# Side-chain swaps in a minibinder against a Pseudoalteromonas YopX domain protein

The surface this binder covered on the YopX protein domain-containing protein from Pseudoalteromonas was a patch of strands bordered by loops. The strands offered aromatic and aliphatic side chains to pack against, and both strands and loops exposed backbone groups for hydrogen bonding. All structures and binding outcomes here were predicted by computer, and none was measured.

Target sequence: MKLIGTFQIQDWQEAPDFSLGKHITFKTAQIKQVYTGDLHGQSWVKYQLVYDESGNAQFNGVEFIDGIFKDTVCKLTLMHTGKFVDGIASSQFTVIACEPFTQLKNTNGKFTSASEGKAQYQIGE

Starting binder, 65 residues: MIELSEIPPGDLARIRFLVDQFSPYYEGMSDEEKRAFAEKQAENNGFKAENWKAVLADYLAKQAQ

Predicted structure:
């Protein structure tokens, strides 16, 4: 079972953070997104990020998706491990909860950002 | 308006990313609304508004090409 489509940032807010000298900056982010494609709905994301002085980052965090798949409410929790490199955000994630489609639990997925605010997602195998 | 070379490279990269990610909303905005949006987004994300506005202007100019 594989879900594919796009999502788009609706809101992005980074909390005040600290720096370790001028080389490393820690941030946290709260993000709201809109899903289209196989999933239609909204998600809420919390990331923690480590930025270098070039603006590249490593991040991890969790996402909750409240969506609809084929007229059925579909709620997912994802655990992200990702990076921001050369202007592209990407993640490989695990589905840590999914209802009612429990066969998605413990499967993997990914996203890659694209221009004009669209990111491509794949959830499941 | 400042030159993009005056912006710290890390800030430039992050602002460019966010400017592009919010770009679907620009079509519905006047020039004044775009500037106000830039000020709000810079504040929300801890960047200087002048830097964000310069990156936005560059982005919009390149879209027009």
């Amino acid at each position: 079972m594989k879900l594919i489509g796009t999502f788009q940032i609706q809101d992005w807010q980074e909390a005040p953070d600290f720096s370790l000298g001028k080389h490393i900056t820690f941030k946290t982010a709260q993000i709201k997104q809109v899903y289209t494609g196989d999933l239609h709905g909204q998600s809420w994301v919390k990331y923690q990020l480590v930025y270098d002085e070039s603006g590249n980052a490593q991040f991890n965090g969790v996402e909750f998706i409240d969506g609809i798949f084929k007229d059925t409410v579909c709620k997912l929790t994802l655990m992200h491990t990702g990076k921001f490199v050369d202007g592209i955000a990407s993640s490989q994630f695990t589905v840590i909860a999914c209802e009612p489609f429990t066969q998605l639990k413990n499967t993997n997925g990914k996203f890659t950002s694209a221009s004009e605010g669209k990111a491509q997602y794949q959830i499941g195998e | 308006m400042i030159e993009l070379s005056e912006i710290p490279p890390g800030d430039l990269a992050r602002i460019r990313f966010l400017v592009d990610q919010f770009s679907p909303y620009y079509e519905g905005m006047s020039d004044e609304e775009k500037r106000a949006f830039a000020e709000k987004q810079a504040e929300n994300n801890g960047f200087k508004a002048e830097n964000w506005k310069a990156v936005l202007a560059d982005y919009l100019a390149k879209q027009a090409q």

The binder's first helix made most of the contacts, while its second reached target Trp12, Gln13 and Glu14. Each design was built on the best one so far, called the template, and compared with it.

## Design 1: D20S and N45E

Binder Asp20, in helix 1, lay against target Ser115 and hydrogen-bonded to the backbone of Glu116 and Gly117. Binder Asn45, in helix 2, bonded to the backbone of target Trp12 and Glu14. The prediction placed D20S with N45E below the template.

No reliable binding arrangement emerged. Serine may have been too short for the loop, and glutamate lacks asparagine's hydrogen-bond donor, so either swap could have been responsible.

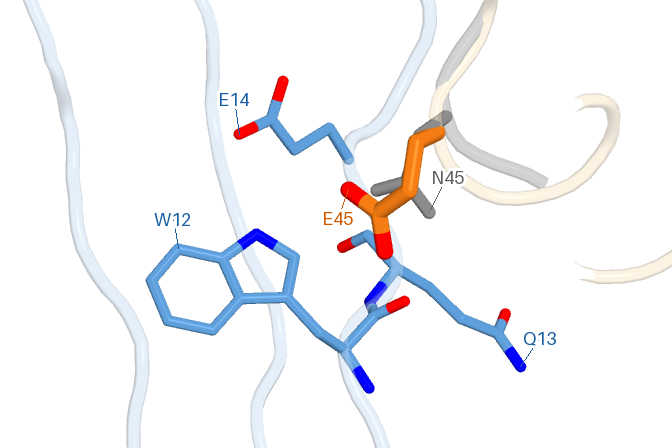
N45E laid onto the earlier pose, with the old side chain gray, the new one orange, and target Trp12, Gln13 and Glu14 blue. Each close-up shows one of several predicted models, with close polar atoms joined by dashes; the description keeps to bonds found in a majority of the models.

## Design 2: S23K

Binder Ser23, in helix 1, only grazed target Glu116 and Gly117. With S23K, the binder was expected to bind less avidly than the template.

Its position on the target was uncertain. A lysine near a glutamate looks attractive, but exposed charge pairs often gain little in water, and the contacts did not explain the loss.

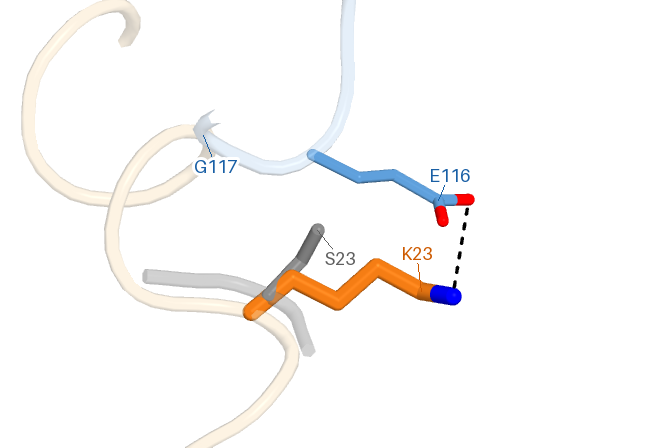
S23K beside target Glu116 and Gly117.

## Design 3: N45K

This swap replaced the binder amide that bonded to the backbone of target Trp12 and Glu14. The modelled N45K complex held together less tightly than the template's.

The variant could not be placed with confidence. Designs with either charge at position 45 had now lost ground, suggesting that this strand suited a short, neutral amide able to both donate and accept hydrogen bonds.

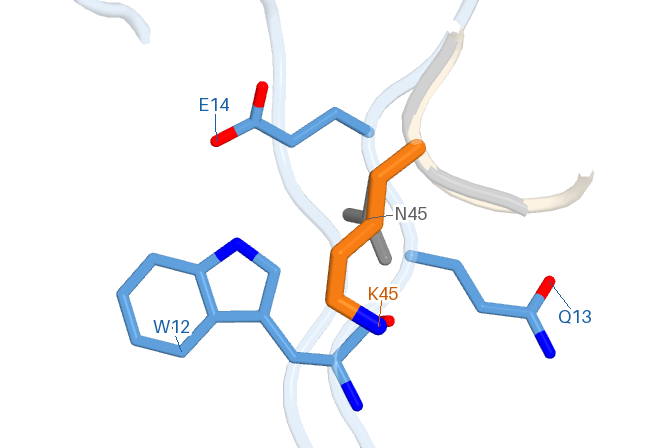
N45K laid onto the earlier pose, beside target Trp12, Gln13 and Glu14.

## Design 4: A13V

Binder Ala13, in helix 1, scarcely reached target Ser54 and Phe84. With A13V, predicted affinity rose greatly relative to the template.

Val13 packed against target Phe84, while binder Arg14 gained a salt bridge to target Glu14 and contact with Gly55. Valine's two extra methyl groups probably filled space beside the aromatic ring and helped seat the helix. A13V was carried forward.

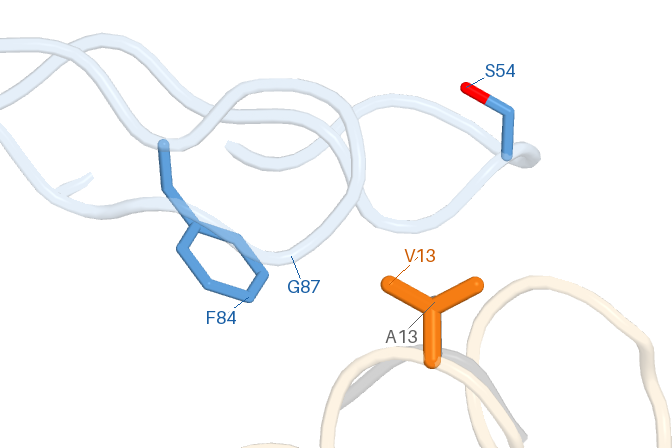
A13V with target Ser54, Phe84 and Gly87.

## Design 5: R14I and N44Q

Binder Arg14 paired with target Glu14 and rested on Tyr51 and Gly55, close to the like charge of Lys27. Binder Asn44, in helix 2, touched target Gln13 and shared a backbone hydrogen bond with Glu14. Modelling put R14I with N44Q far below the template.

No dependable pose was found. Isoleucine cannot form the salt bridge, a plausible cause, though the longer glutamine may also have fitted poorly.

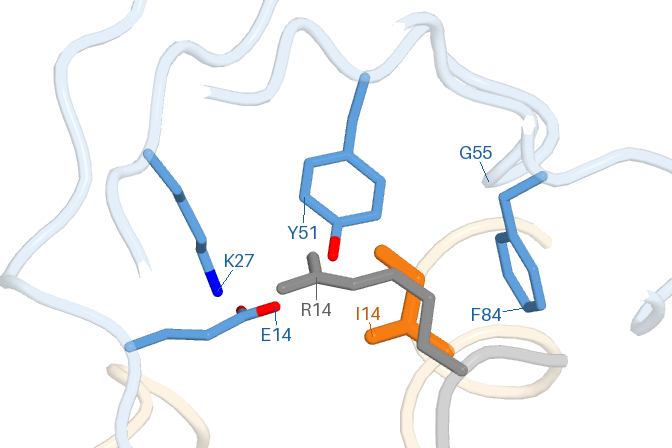
R14I among target Glu14, Lys27, Tyr51, Gly55 and Phe84.

## Design 6: Y25L

Binder Tyr25, in helix 1, hydrogen-bonded to the backbone of target Ile9 and leaned on Gln10. The Y25L binder was predicted to bind more avidly than the template.

Leu25 gave up the hydrogen bond but stayed against target Gln10, which binder Phe22 now also touched. Contact with target Gly117 passed from binder Gln21 to Pro24. The smaller side chain may have let this end of the helix settle better. Y25L joined A13V in the template.

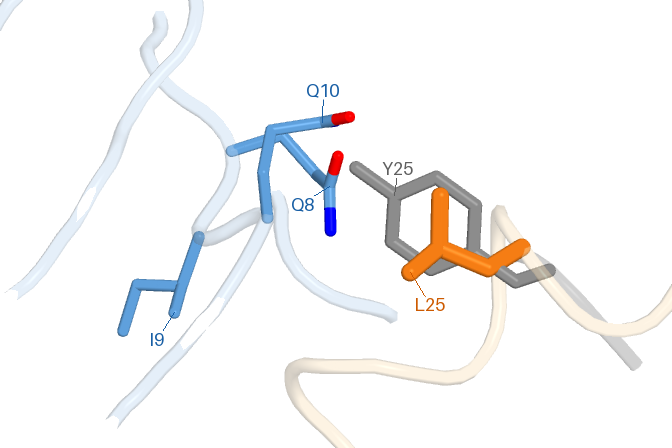
Y25L beside target Gln8, Ile9 and Gln10.

## Design 7: Q21N

Binder Gln21, in helix 1, packed against target Ile9, bonded to the backbone of Ala114, and used its own backbone to bond to target Gln8. The Q21N complex was computed to be far less tight than the template's.

The binding geometry was unresolved. Asparagine keeps the amide but is one methylene shorter, so the reach to target Ala114 probably mattered.

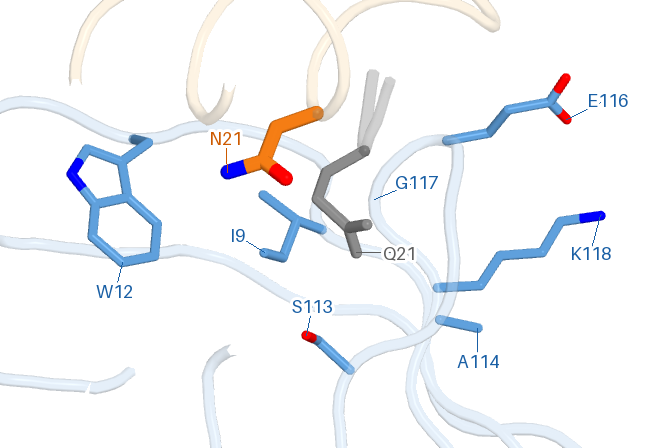
Q21N with target Ile9, Trp12, Ser113, Ala114 and Gly117.

## Design 8: D20E and Q21M

Binder Asp20 and Gln21 both gripped one target loop, at the backbone of Glu116 and Ala114 respectively. With D20E and Q21M, predicted affinity fell sharply relative to the template.

Glu20 kept its hydrogen bond but left target Ser115. Met21 touched target Ile9 and Gly117 without either of glutamine's hydrogen bonds, and binder Phe17, Phe22 and Pro24 all lost some packing. Nonpolar contact apparently did not make up for the polar anchoring, though neither swap was isolated.

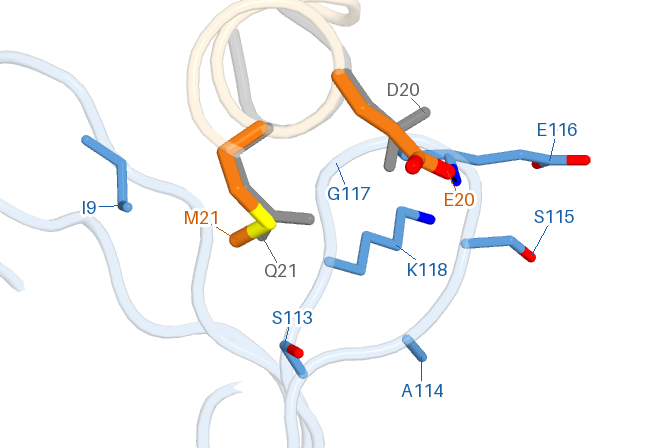
D20E and Q21M with target Ile9 and the stretch from Ser113 to Lys118.

## Design 9: P24N

Binder Pro24, in helix 1, nestled against target Gln8, Glu116 and Gly117. The calculation ranked P24N far below the template.

Asn24 touched and hydrogen-bonded to target Gln8, and binder Ser23 gained a bond to the backbone of target Glu116. However, binder Gln21 lost its bond to target Ala114, binder Asn44 its bond to target Glu14, and binder Phe17 its contact with target Ser113. Proline's rigid ring may have maintained a shape that the wider interface depended on.

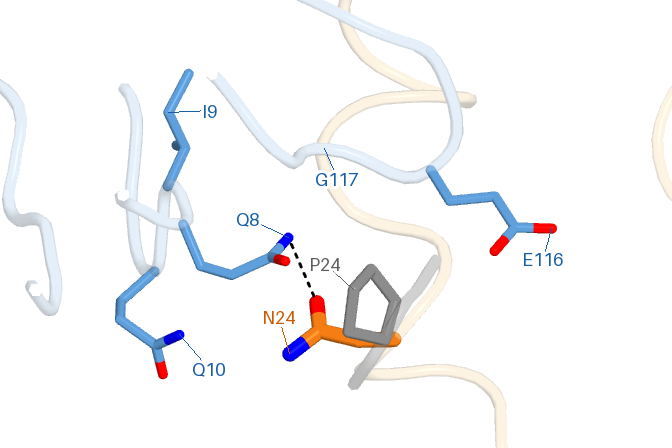
P24N among target Gln8, Ile9, Gln10, Glu116 and Gly117.

## Design 10: Q21M and F22M

Binder Gln21 linked target Gln8, Ile9 and Ala114, while its neighbour Phe22 lay along the target strand from Ile9 to Trp12. With Q21M and F22M, the binder was expected to bind far less avidly than the template.

Met21 met target Ile9, Gly117 and Lys118 but made no hydrogen bonds, and Met22 merely brushed the strand. Losing the amide and losing the broad aromatic face could each have contributed.

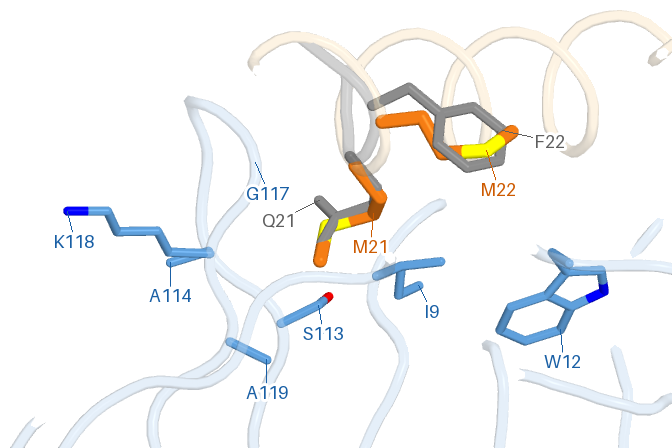
Q21M and F22M with target Ile9, Trp12, Ala114, Gly117 and Lys118.

## Design 11: G10E and F17L

In helix 1, binder Gly10 skimmed target Glu53, Ser54 and Gly55, while binder Phe17 sat against target Trp12, Phe84, Ala89 and Ser113. The modelled complex with G10E and F17L was much weaker than the template's.

No trustworthy placement resulted. Leucine may have underfilled the hydrophobic patch, or glutamate may have crowded the loop and repelled target Glu53.

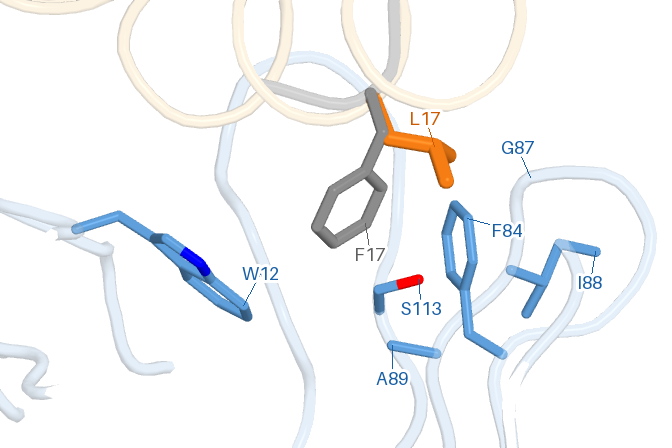
F17L laid onto the earlier pose, among target Trp12, Phe84, Ala89 and Ser113.

## Design 12: K34L and Q41H

Both positions lay in helix 2. Binder Lys34 had no lasting target contact, and Gln41 only brushed target Asp11 and Trp12. With K34L and Q41H, computed affinity increased over the template.

Leu34 stayed off the target and His41 remained marginal, but binder Phe17 gained contact with target Ile9. The swapped residues' own contacts did not explain the gain, which may have been indirect. Both swaps entered the template, alongside A13V and Y25L.

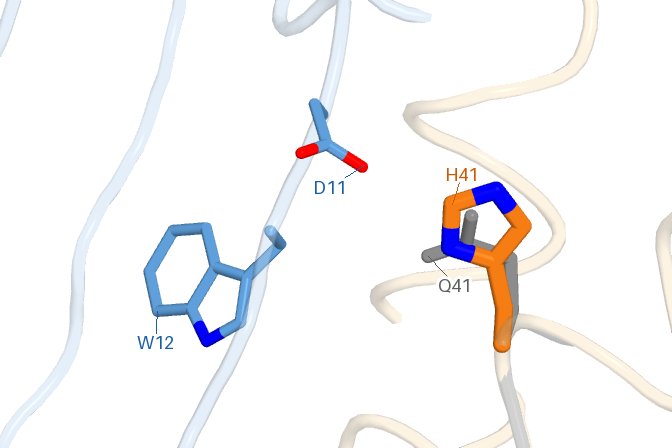
Q41H near target Asp11 and Trp12.

## Design 13: F17L and Q63R

Binder Phe17 now touched target Ile9, Trp12, Phe84, Ala89 and Ser113, whereas binder Gln63, in helix 3, hardly reached target Glu116. The prediction put F17L with Q63R far below the template.

The pose was uncertain. F17L had now fared badly with different partners, which cast suspicion on the missing ring without clearing Q63R.

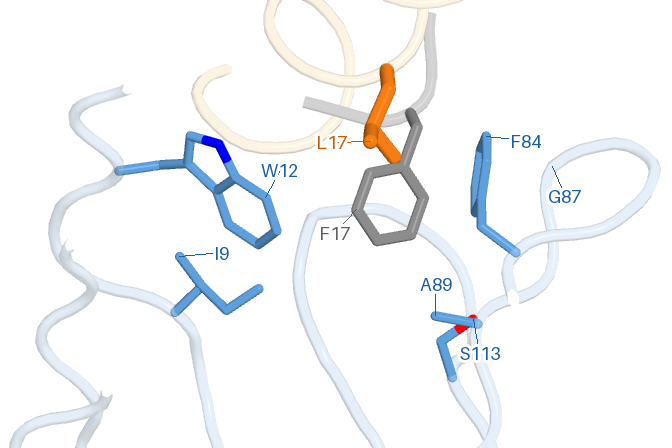
F17L among target Ile9, Trp12, Phe84, Ala89 and Ser113.

## Design 14: F17V

This swap changed only binder Phe17, whose ring lay on the patch around target Trp12 and Phe84. The F17V binder was predicted to bind much less avidly than the template.

No convincing pose emerged. Valine is hydrophobic but small, and less favorable in a helix. Together with the leucine designs, this suggested that the patch needed the size and flat face of an aromatic ring.

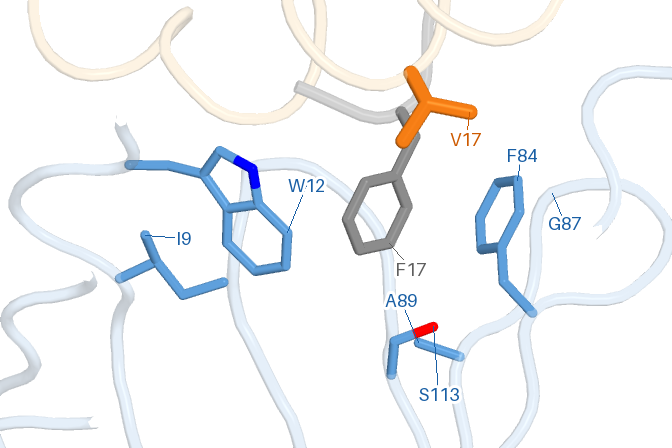
F17V among target Ile9, Trp12, Phe84, Ala89 and Ser113.

## Design 15: R14W

Binder Arg14 combined a salt bridge to target Glu14 with packing against Tyr51 and Gly55. The R14W complex was modelled as far less tight than the template's.

Trp14 contacted target Trp12, Tyr51, Gly55 and Phe84 and bonded to the Gly55 backbone. Yet the salt bridge was gone, and binder Phe17 lost target Ile9. In keeping with the R14I design, the charge pair seemed more valuable than added hydrophobic surface.

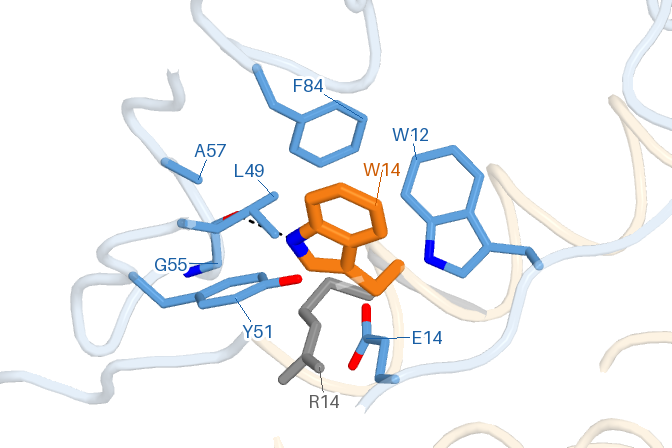
R14W with target Trp12, Glu14, Tyr51, Gly55 and Phe84.

## Design 16: Q21L and Y59A

Binder Gln21 bridged target Gln8 and Ile9 to Ala114, while binder Tyr59, in helix 3, lightly touched target Glu116. With Q21L and Y59A, predicted affinity dropped far below the template's.

The variant had no well-defined position. Leucine's side chain cannot hydrogen-bond, which fitted the earlier losses at position 21, although removing the tyrosine might also have disturbed the binder's fold.

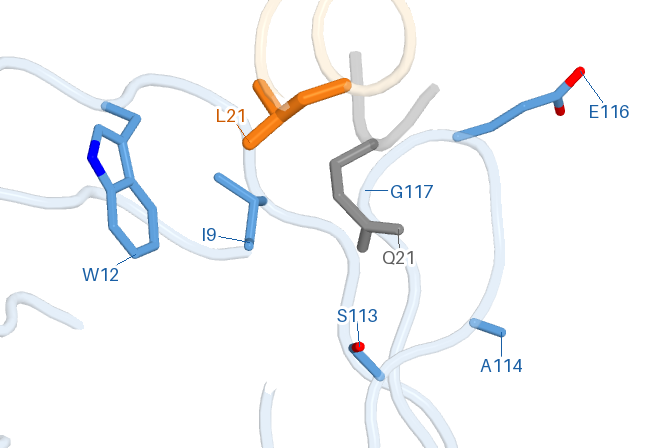
Q21L with target Ile9, Trp12, Ser113, Ala114 and Gly117.

## Design 17: P9V and L18Y

In helix 1, binder Pro9 grazed target Ser54, and binder Leu18 rested on target Trp12. Modelling placed P9V with L18Y far below the template.

There was no reliable pose to inspect. Tyrosine may have crowded target Trp12, or valine may have altered the start of the helix, and the effects could not be separated.

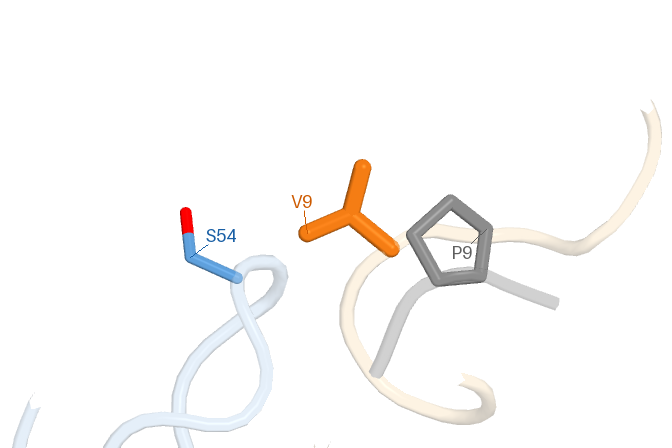
P9V beside target Ser54.

## Design 18: L25Q

Binder Leu25 lay against target Gln10. With L25Q, the binder was expected to bind less avidly than the template.

Gln25 hydrogen-bonded to the backbone of target Gln10, but binder Phe22 lost contact with that residue and binder Gln21 lost its bond to target Gln8. Tyrosine and glutamine both made hydrogen bonds here and both trailed leucine, suggesting that compact nonpolar packing positioned the neighbours better.

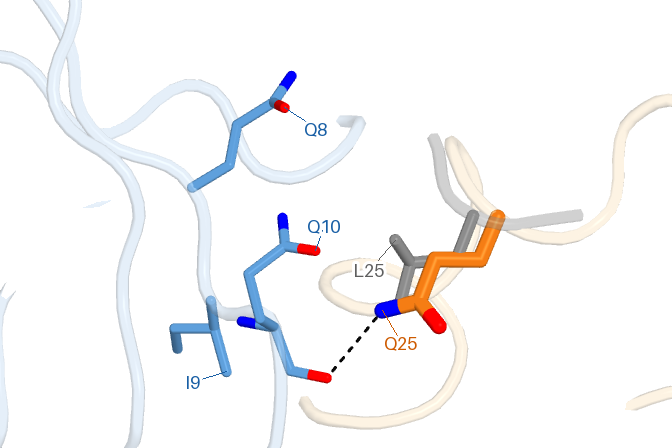
L25Q beside target Gln8, Ile9 and Gln10.

## Design 19: D20R and Q21M

Binder Asp20 touched target Ser115 and bonded to the Glu116 backbone, next to the bond from binder Gln21 to target Ala114. The complex with D20R and Q21M was computed to be much weaker than the template's.

Arg20 stayed on target Ser115 and bonded to the backbone of Gly87 and Ala114. Met21 packed against target Ile9, Ser113, Gly117 and Lys118. However, glutamine's hydrogen bonds vanished, binder Phe17 lost target Ile9 and Ser113, and binder Phe22 lost target Gln10. The new loop contacts probably came at the expense of aromatic packing, though neither swap could be blamed alone.

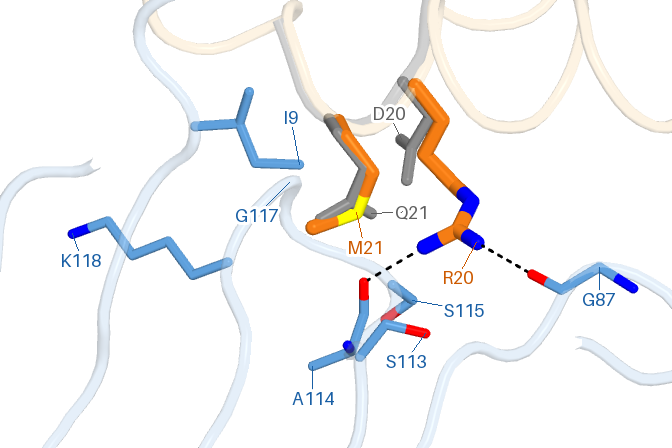
D20R and Q21M with target Ile9, Gly87, Ser113, Ala114, Ser115, Gly117 and Lys118.

## The resulting binder

The best design overall was design 12, carrying A13V, Y25L, K34L and Q41H. It was predicted to bind far better than the starting binder, with a confidently modelled interface.

Final sequence: MIELSEIPPGDLVRIRFLVDQFSPLYEGMSDEELRAFAEKHAENNGFKAENWKAVLADYLAKQAQ

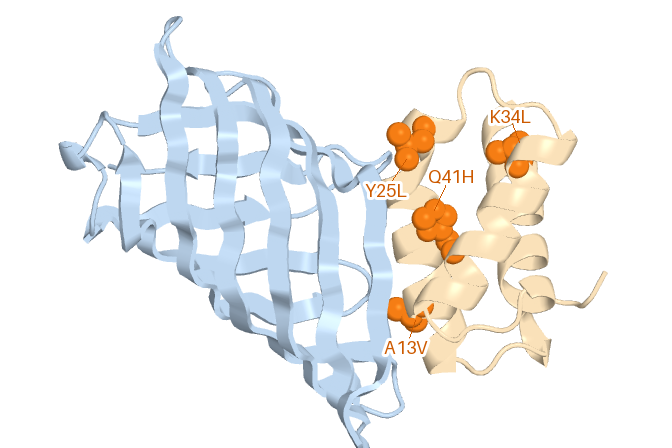
The final complex, with the target pale blue, the binder pale orange, and side chains that differ from the start as orange spheres.

## What this target wants from a binder

The predictions favored a helix with a well-fitted hydrophobic face: an aromatic ring at binder position 17 against target Ile9, Trp12, Phe84 and Ala89, valine at 13 against target Phe84, and leucine at 25 against target Gln10. Binder Leu18 and Phe22 also covered target Trp12, although they were changed only in paired swaps.

Around that face, they favored polar groups of the proper reach: binder Arg14 for target Glu14, binder Gln21 for the backbone of target Ala114, and binder Asn45 for the backbone of target Trp12 and Glu14. Proline was preferred to asparagine at position 24. Support for binder Asp20 and Asn44, and for Leu34 and His41, came only from paired swaps.

The predictions disfavored shrinking Phe17, shortening or removing the Gln21 amide side chain, giving up the charge at 14, and placing lysine at 23 or 45. They also argued against chasing new contacts for their own sake, since several designs gained hydrogen bonds or packing, lost established contacts elsewhere, and were predicted to bind more weakly.